Researcher: Near the end of the target's first helix sits a glutamate that both antibody chains reach in the starting model. The target is a DUF559 domain-containing protein from a Flavobacteriaceae bacterium, and the binder is an Fv.

Target: MRNRSQLELKFILLWKEVEGQPLCEEHRFHEKRKWRFDFAHIEAKVAIEIEGGIWNQSRHTKAVGYIKDCEKYNTALFNGWAVIRLPSHWITEEVLLSVKKLIEERCQTSTQNTGQAP

Starting design: VH: EVQLVESGGGLVQPGGSLRLSCSASGFLFSLYKMHWVRQVPGKGLVWISFTNDNDSSTAYADSVRGRFIISRDNAKNTLYLEMNNLRGEDTAVYYCARLFSRNNDWGQGTLVTVSS VL: DIQLTQSPDSLAVSLGERATINCKSSQSLLSDLERYSYLNWYQQRPGQPPRLLIHWGSDRASGVPDRFSGSGFGTDFTLTITSLQAEDVAIYYCQQTESRPYTFGQGTKLEIK

Predicted complex (target, then binder):
């Protein structure tokens, strides 16, 4: 089991407080690329990315990382994922409760569709 | 600014009933589970009950289970506690509260006195 | 139900000195994350509702001065108040959030000597 960052630990604790749905950690969403989401609800296709350390990066490193992030997250979107990116000050009950409701809504829509077989 | 304002306390006889209200403002009330906590004057805090964001999941302390009913009306941003078959030991200040680590808010409380 | 026992029941400490309040749980409050415990500390000043000071055993709530700190793991917890100020006269409660009912300790009254 890998070491979690302090921000990831705080997210997990707060996710329990809001009674969030079970999440998979380090979820691979692409068949060929080694991209992973920090946390994912697979059925709802909702992912959560904890954004640490962005303030300490050099300008050059930021540009390369930004381009790689664009590719990853645009690809996730094309595969039906909603990706929520959380810097430290957005790891709050209000934001997490909103993510929880998004998961609920996506699961409700999926259930309705599966009940409509011809 | 977050505000929680309890009302509906008062003097009631043993075996009587009372309904407390808690008016909430300054946050998206309908997103949050809410709690009641009571405090006998001069004594410590005792957790009483919680309800989730839509009343589909509730829990009660053993001392009040079967007598108290927590509920909410999200359209009115109001939390309720219906108290039935009241006993002398129910005399306390009752607080409504939002008990999250980053959002921890309490009302000023409303006094319920159960006495002949 | 998880029982929390605080000690002492009351104490008097001189301004600027250190106060130490202990809380003992009948069951472990250690989270699955090993670093944090499901234990909070509250301050209740006379005539006021409770105010959260510490959550997860050791993390200060927003706006709480650095002189308040929480420590301990599992079953034994400590609230430490350094550089005691006059406004710190209050009753202090621990609370567990491991399981419902979310029980509180009996409280510790802090006074200025």
């Amino acid at each position: 089991m890998r070491n979690r960052s302090q921000l990831e630990l705080k997210f997990i604790l707060l996710w329990k407080e809001v009674e969030g749905q079970p999440l998979c950690e380090e979820h691979r969403f692409h068949e060929k690329r080694k991209w992973r989401f920090d946390f994912a609800h697979i059925e709802a296709k909702v992912a959560i990315e904890i954004e640490g350390g962005i303030w300490n990066q050099s300008r050059h490193t930021k540009a390369v990382g930004y381009i790689k992030d664009c590719e990853k997250y645009n690809t996730a979107l094309f595969n039906g994922w909603a990706v929520i990116r959380l810097p430290s000050h957005w790891i709050t009950e209000e934001v997490l409760l909103s993510v929880k409701k998004l998961i609920e809504e996506r699961c409700q829509t999926s259930t309705q569709n599966t009940g409509q077989a011809p | 600014e977050v505000q929680l304002v309890e009302s509906g306390g008062g003097l009631v006889q043993p075996g009587g009933s009372l309904r407390l209200s808690c008016s909430a403002s300054g946050f998206l009330f309908s997103l949050y589970k809410m709690h009641w906590v009571r405090q006998v004057p001069g004594k410590g805090l005792v957790w009483i009950s919680f309800t989730n964001d839509n009343d589909s999941s509730t829990a009660y302390a053993d001392s009040v289970r079967g007598r108290f009913i927590i509920s909410r009306d999200n359209a009115k941003n109001t939390l309720y506690l219906e108290m039935n078959n009241l006993r002398g030991e129910d005399t306390a200040v009752y607080y409504c509260a939002r008990l999250f680590s980053r959002n921890n808010d309490w009302g000023q409380g409303t006094l319920v006195t159960v006495s002949s | 139900d998880i029982q929390l026992t605080q000690s002492p029941d009351s104490l008097a400490v001189s301004l600027g000195e250190r106060a130490t309040i202990n809380c003992k749980s009948s069951q472990s409050l250690l989270s699955d994350l090993e670093r944090y415990s499901y234990l909070n500390w509250y301050q209740q000043r006379p005539g006021q509702p409770p105010r959260l000071l510490i959550h997860w055993g050791s993390d200060r709530a927003s706006g709480v001065p650095d002189r308040f700190s929480g420590s301990g793991f599992g079953t034994d917890f400590t609230l430490t108040i350094t550089s005691l100020q006059a406004e710190d006269v209050a009753i202090y409660y621990c609370q567990q959030t491991e399981s419902r009912p979310y029980t509180f300790g009996q409280g510790t009254k802090l006074e200025i000597k």

Modeller: That glutamate is target E17. Numbering runs sequentially along each chain; binder residues are marked heavy or light, and all others are the target's. Every structure and outcome here is a prediction, with no affinity measurement behind it.

Researcher: Might heavy L28->G/heavy K33->R/heavy S101->R be expected to bind more poorly?

Modeller: Yes, far poorer binding is expected. At the start, heavy K33 forms a salt bridge with E19, heavy S101 hydrogen-bonds to E17 and E93, and heavy L28 only grazes E94. The variant cannot be placed reliably. Arginine may be too bulky for the serine's spot, but the mutations aren't separated. We keep the start as the working design.

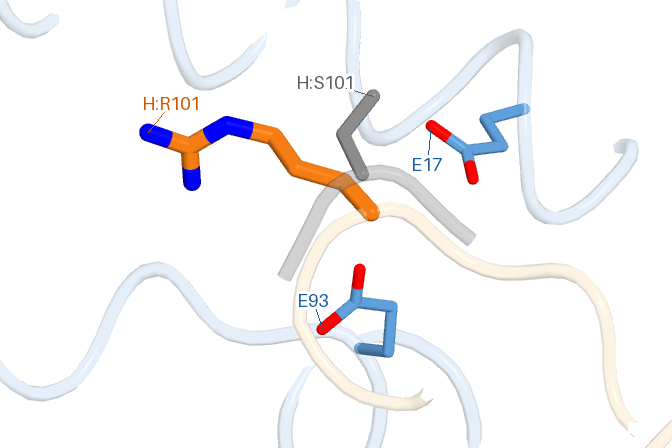
Heavy S101->R near target E17 and E93, with the old side chain gray, the new one orange and target residues blue. Only one of the repeated predictions is pictured each time, with dashes for its possible hydrogen bonds; the discussion ignores those that don't recur across predictions.

Researcher: Would light W56->T/light D59->W hurt the binder's grip?

Modeller: Yes, predicted binding weakens sharply. Light W56 lies across K10, L13 and L14 and hydrogen-bonds to E17, while light D59 pairs with K10. No dependable pose emerges afterward. Threonine probably cannot cover that surface, and tryptophan cannot replace a salt bridge.

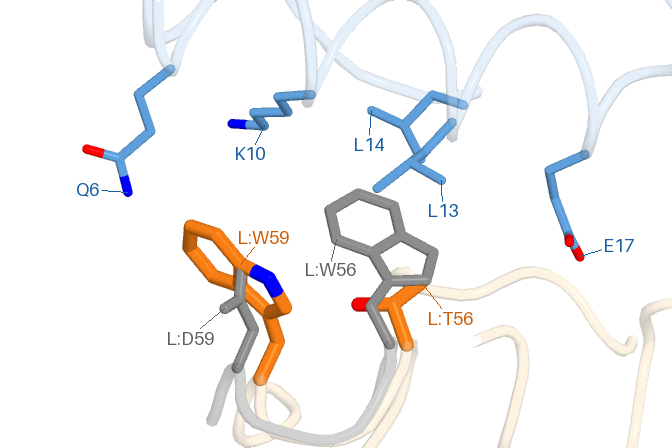
Light W56->T/light D59->W beside target K10, L13, L14 and E17.

Researcher: In what direction, if any, would light L33->K/light Y36->L/light E98->W move binding?

Modeller: Downward, by prediction. Light L33 and light Y36 cover the hydrophobic patch around L9 and L13, while light E98 just brushes K16. The variant's placement is uncertain, so lost coverage of that patch is only a possible cause.

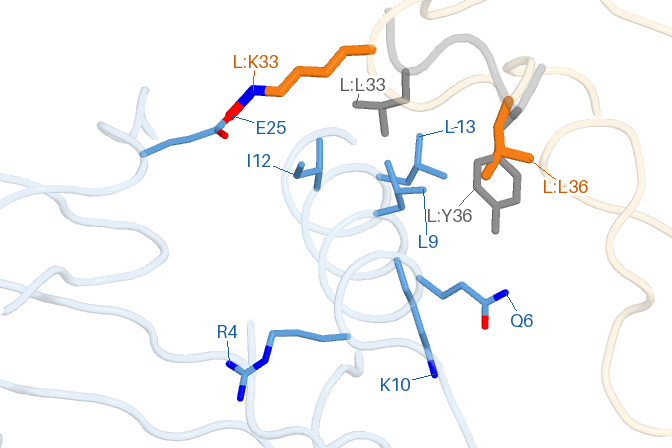
Light L33->K/light Y36->L around target L9, I12 and L13.

Researcher: Might heavy R102->L/light E34->T be expected to bind less well?

Modeller: No, it should bind far better in the model. Heavy R102 sits close to the likewise positive K10. Leucine gives up a hydrogen bond to the I91 backbone, but removes that repulsion, rests against L14 and keeps the backbone bond to E93. Light E34 has no lasting contact, whereas threonine meets L9, I12 and L13. Nearby, light L33 leaves L9 and L13 and gains a backbone bond to R4, and light D59 loses K10. Both mutations plausibly suit the hydrophobic surface, and this becomes the working design.

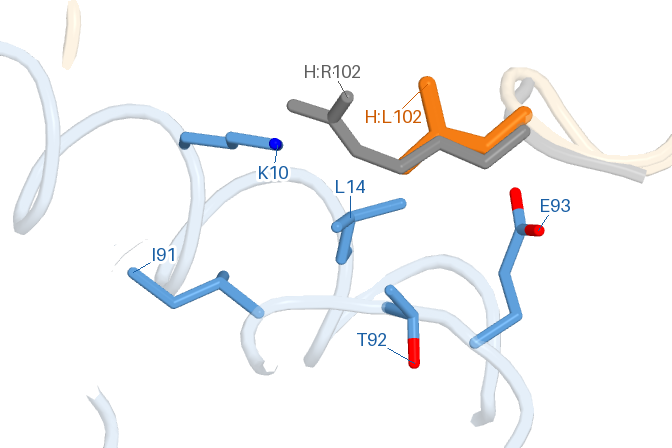
Heavy R102->L among target K10, L14, I91 and E93.

Researcher: Would heavy K33->F/light W56->T loosen its hold?

Modeller: Yes, the computed loss is large. Phenylalanine can supply neither the lysine's salt bridge to E19 nor its hydrogen bond to the E17 backbone, and the tryptophan's broad face is gone again. With no trustworthy pose, either mutation could be responsible.

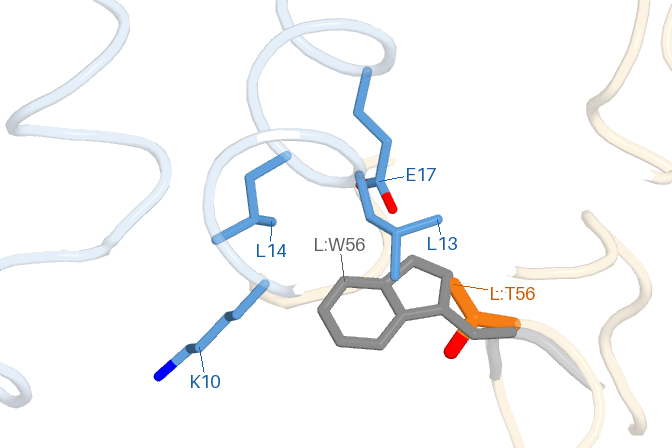
Light W56->T, laid onto the earlier design's pose, near target K10, L13, L14 and E17.

Researcher: Which way, if at all, would heavy L102->R/light E98->Q shift binding?

Modeller: Far downward in the prediction. In the working design, heavy L102 touches L14 and E93, and light E98 has a backbone bond to K16. The new arrangement is unresolved. Restoring arginine may bring back the repulsion with K10, though the glutamine could also contribute.

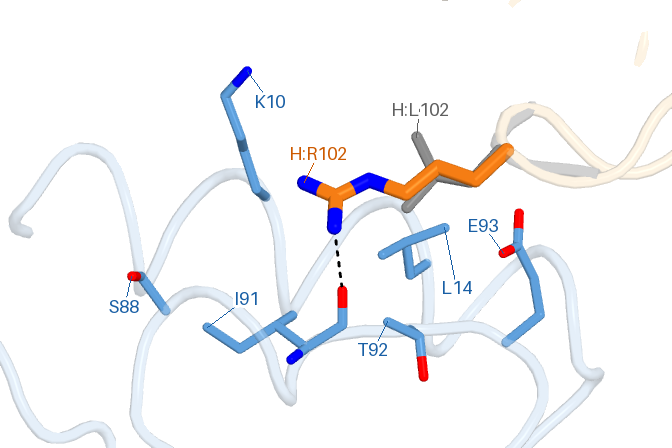
Heavy L102->R near target K10, L14 and E93.

Researcher: Might heavy F100->N/light R100->K be expected to bind more weakly?

Modeller: Yes, much weaker binding is expected. Heavy F100 nestles against E17, V18 and E93, and light R100 forms a salt bridge with E19. The variant has no convincing pose. Asparagine offers little nonpolar surface, and lysine, though still positive, may lack arginine's reach. The working design stands.

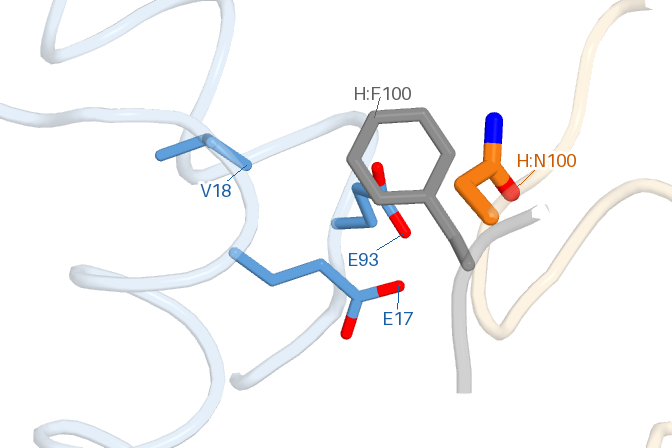
Heavy F100->N beside target E17, V18 and E93.

Researcher: Would light S31->V/light L33->D/light E98->W hurt the grip?

Modeller: No, it is predicted to improve it. Light S31 hardly reaches L13, but valine settles against both L13 and K16. Light D33 loses the leucine's contact with I12 and keeps the backbone bond to R4, whose charge may suit it. Light W98 drops the bond to K16 and finds no stable partner. Meanwhile light Y38 gains contact with E17 and a hydrogen bond to the L13 backbone. Closer fit along the helix may explain the gain, and all three mutations join the working design.

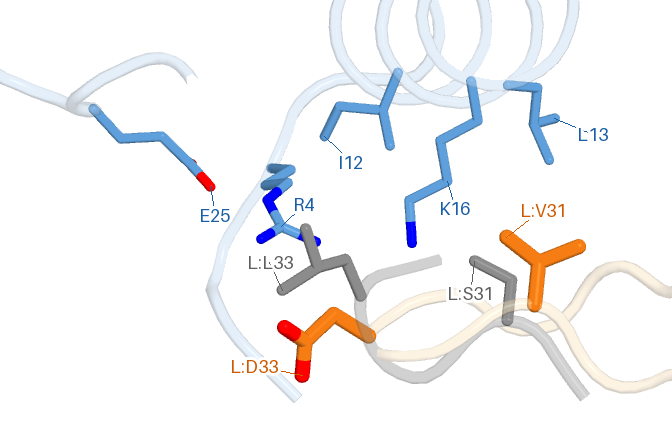
Light L33->D/light S31->V near target R4, I12, L13 and K16.

Researcher: In what direction would heavy L102->S/light Y38->G move binding?

Modeller: Steeply downward, as modelled. Serine keeps the backbone bond to E93 but loses the leucine's fit against L14 and E93. Glycine removes the tyrosine's contacts with L13 and E17, and light W56 also loses its hydrogen bond to E17. These small residues probably leave the helix poorly covered.

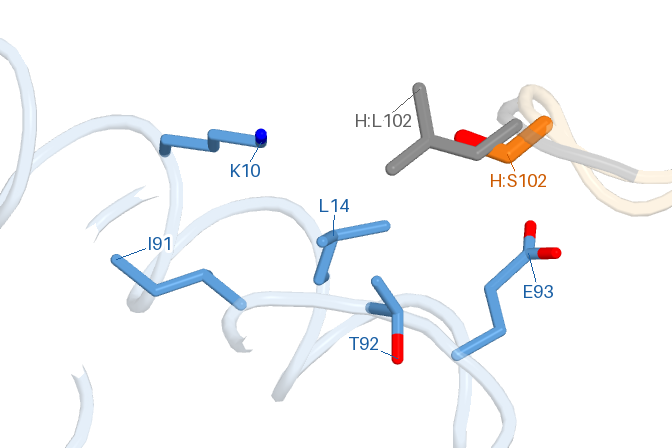
Heavy L102->S among target K10, L14 and E93.

Researcher: Might heavy Y32->R/heavy N103->S/light R35->Y be expected to bind more poorly?

Modeller: Yes, far more poorly by prediction. Heavy Y32 lies against E94 and L97; arginine leaves them for a salt bridge with E93. Heavy S103 still hydrogen-bonds to E93, but the backbone bonds to E93 from heavy positions 101 to 103 all disappear. Light Y35 loses the arginine's bond to Q6. The new salt bridge apparently cannot make up for that disruption.

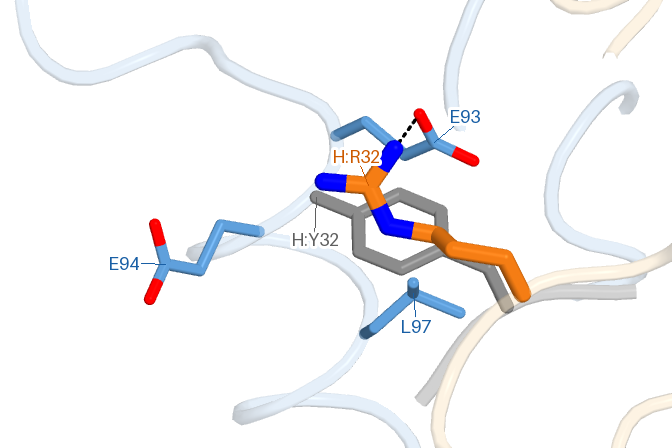
Heavy Y32->R near target E93, E94 and L97.

Researcher: Would heavy L31->Y/heavy F100->A weaken the hold?

Modeller: Yes, a large drop is predicted. Heavy Y31 keeps the leucine's contact with L97 but loses K101. Heavy A100 reaches E93 but no longer E17 or V18. Light Y38 and light W56 lose their contacts with E17 too, so the phenylalanine may help organize this region, although its effect isn't isolated.

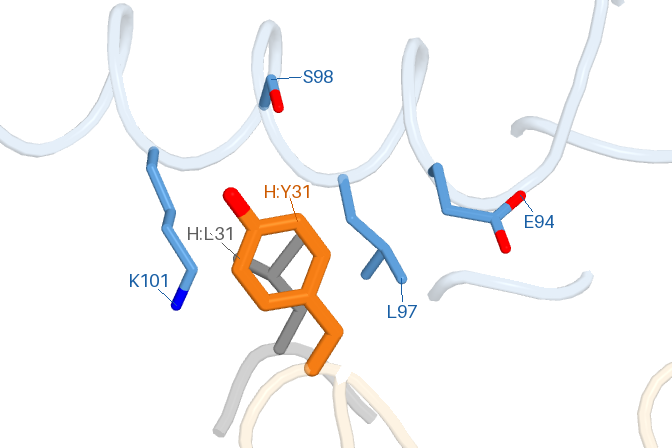
Heavy L31->Y beside target E94, L97 and K101.

Researcher: Which way, if any, would heavy N103->K/light Y38->H take binding?

Modeller: Well downward in the model, a large loss. Lysine keeps the backbone bond to E93 but loses the asparagine's side-chain hydrogen bond, and forms no salt bridge despite its charge. Histidine touches only K16, giving up the tyrosine's hold on L13 and E17. Side-chain length and geometry seem to matter at these positions.

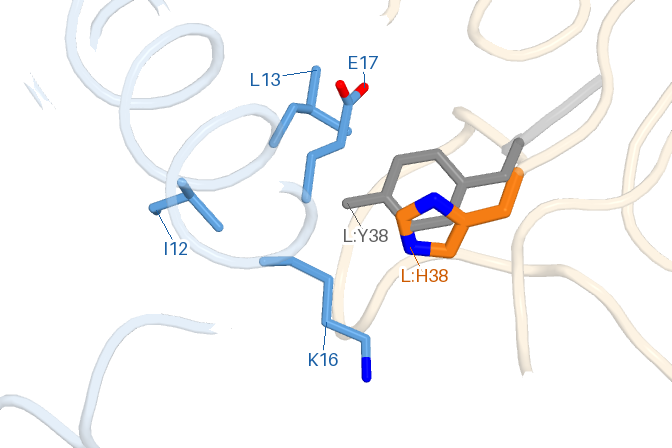
Light Y38->H near target L13, K16 and E17.

Researcher: Might light R35->G/light D59->T be expected to bind less well?

Modeller: No, better binding is expected. Glycine loses the arginine's hydrogen bond to Q6, light D33 loses its backbone bond to R4, and neither residue at light 59 has a persistent contact. The contacts don't explain the gain, though glycine may let the loop relax. This is now the working design.

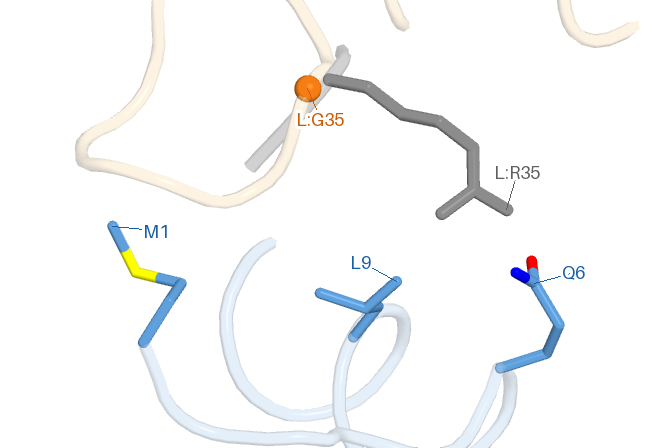
Light R35->G near target M1, Q6 and L9.

Researcher: Would light V31->M/light Y38->Q/light W56->L hurt the grip?

Modeller: Yes, predicted binding falls a long way. Methionine keeps the valine's contacts with L13 and K16. Glutamine, however, loses the tyrosine's contacts, and leucine retains only L13 from the tryptophan's footprint, with no bond to E17. Losing both rings is the likely cause.

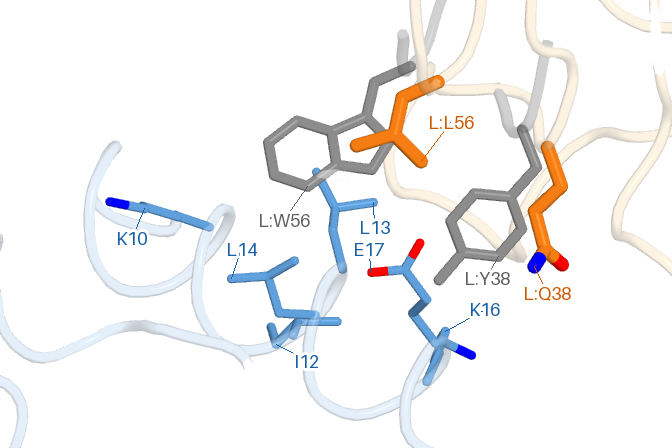
Light W56->L/light Y38->Q around target K10, L13, L14, K16 and E17.

Researcher: Which design comes out best overall?

Modeller: The working design, carrying heavy R102->L/light S31->V/light L33->D/light E34->T/light R35->G/light D59->T/light E98->W. It is predicted to bind far better than the start, with a confidently modelled interface.

Final design: VH: EVQLVESGGGLVQPGGSLRLSCSASGFLFSLYKMHWVRQVPGKGLVWISFTNDNDSSTAYADSVRGRFIISRDNAKNTLYLEMNNLRGEDTAVYYCARLFSLNNDWGQGTLVTVSS VL: DIQLTQSPDSLAVSLGERATINCKSSQSLLVDDTGYSYLNWYQQRPGQPPRLLIHWGSTRASGVPDRFSGSGFGTDFTLTITSLQAEDVAIYYCQQTWSRPYTFGQGTKLEIK

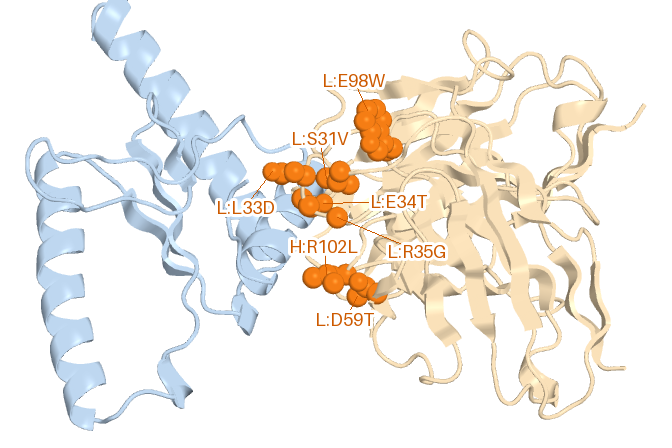
The whole final complex, with the target pale blue, the binder pale orange and side chains that differ from the start as orange spheres.

Researcher: What does this target want from a binder?

Modeller: The predictions favor covering the helix face of L9, L13 and L14 while hydrogen-bonding to E17 and E93. Since mutations come in groups, each position's role is inferred. Light Y36, light Y38 and light W56 supply aromatic rings that also make hydrogen bonds, with compact light V31 and light T34 alongside. Heavy F100 offers a ring to V18, heavy L102 an uncharged, hydrophobic partner to L14, and heavy Y32 a ring to E94 and L97. Small polar heavy S101 and heavy N103 suit E17 and E93.

Around the rim, the models favor matched charges: heavy K33 and light R100 for E19, light D32 for K16, light D33 for R4 and heavy D53 for K101. They disfavor shrinking the central aromatics, placing a positive charge at heavy 102 near K10, or disturbing the backbone bonds to E93 for the sake of a salt bridge.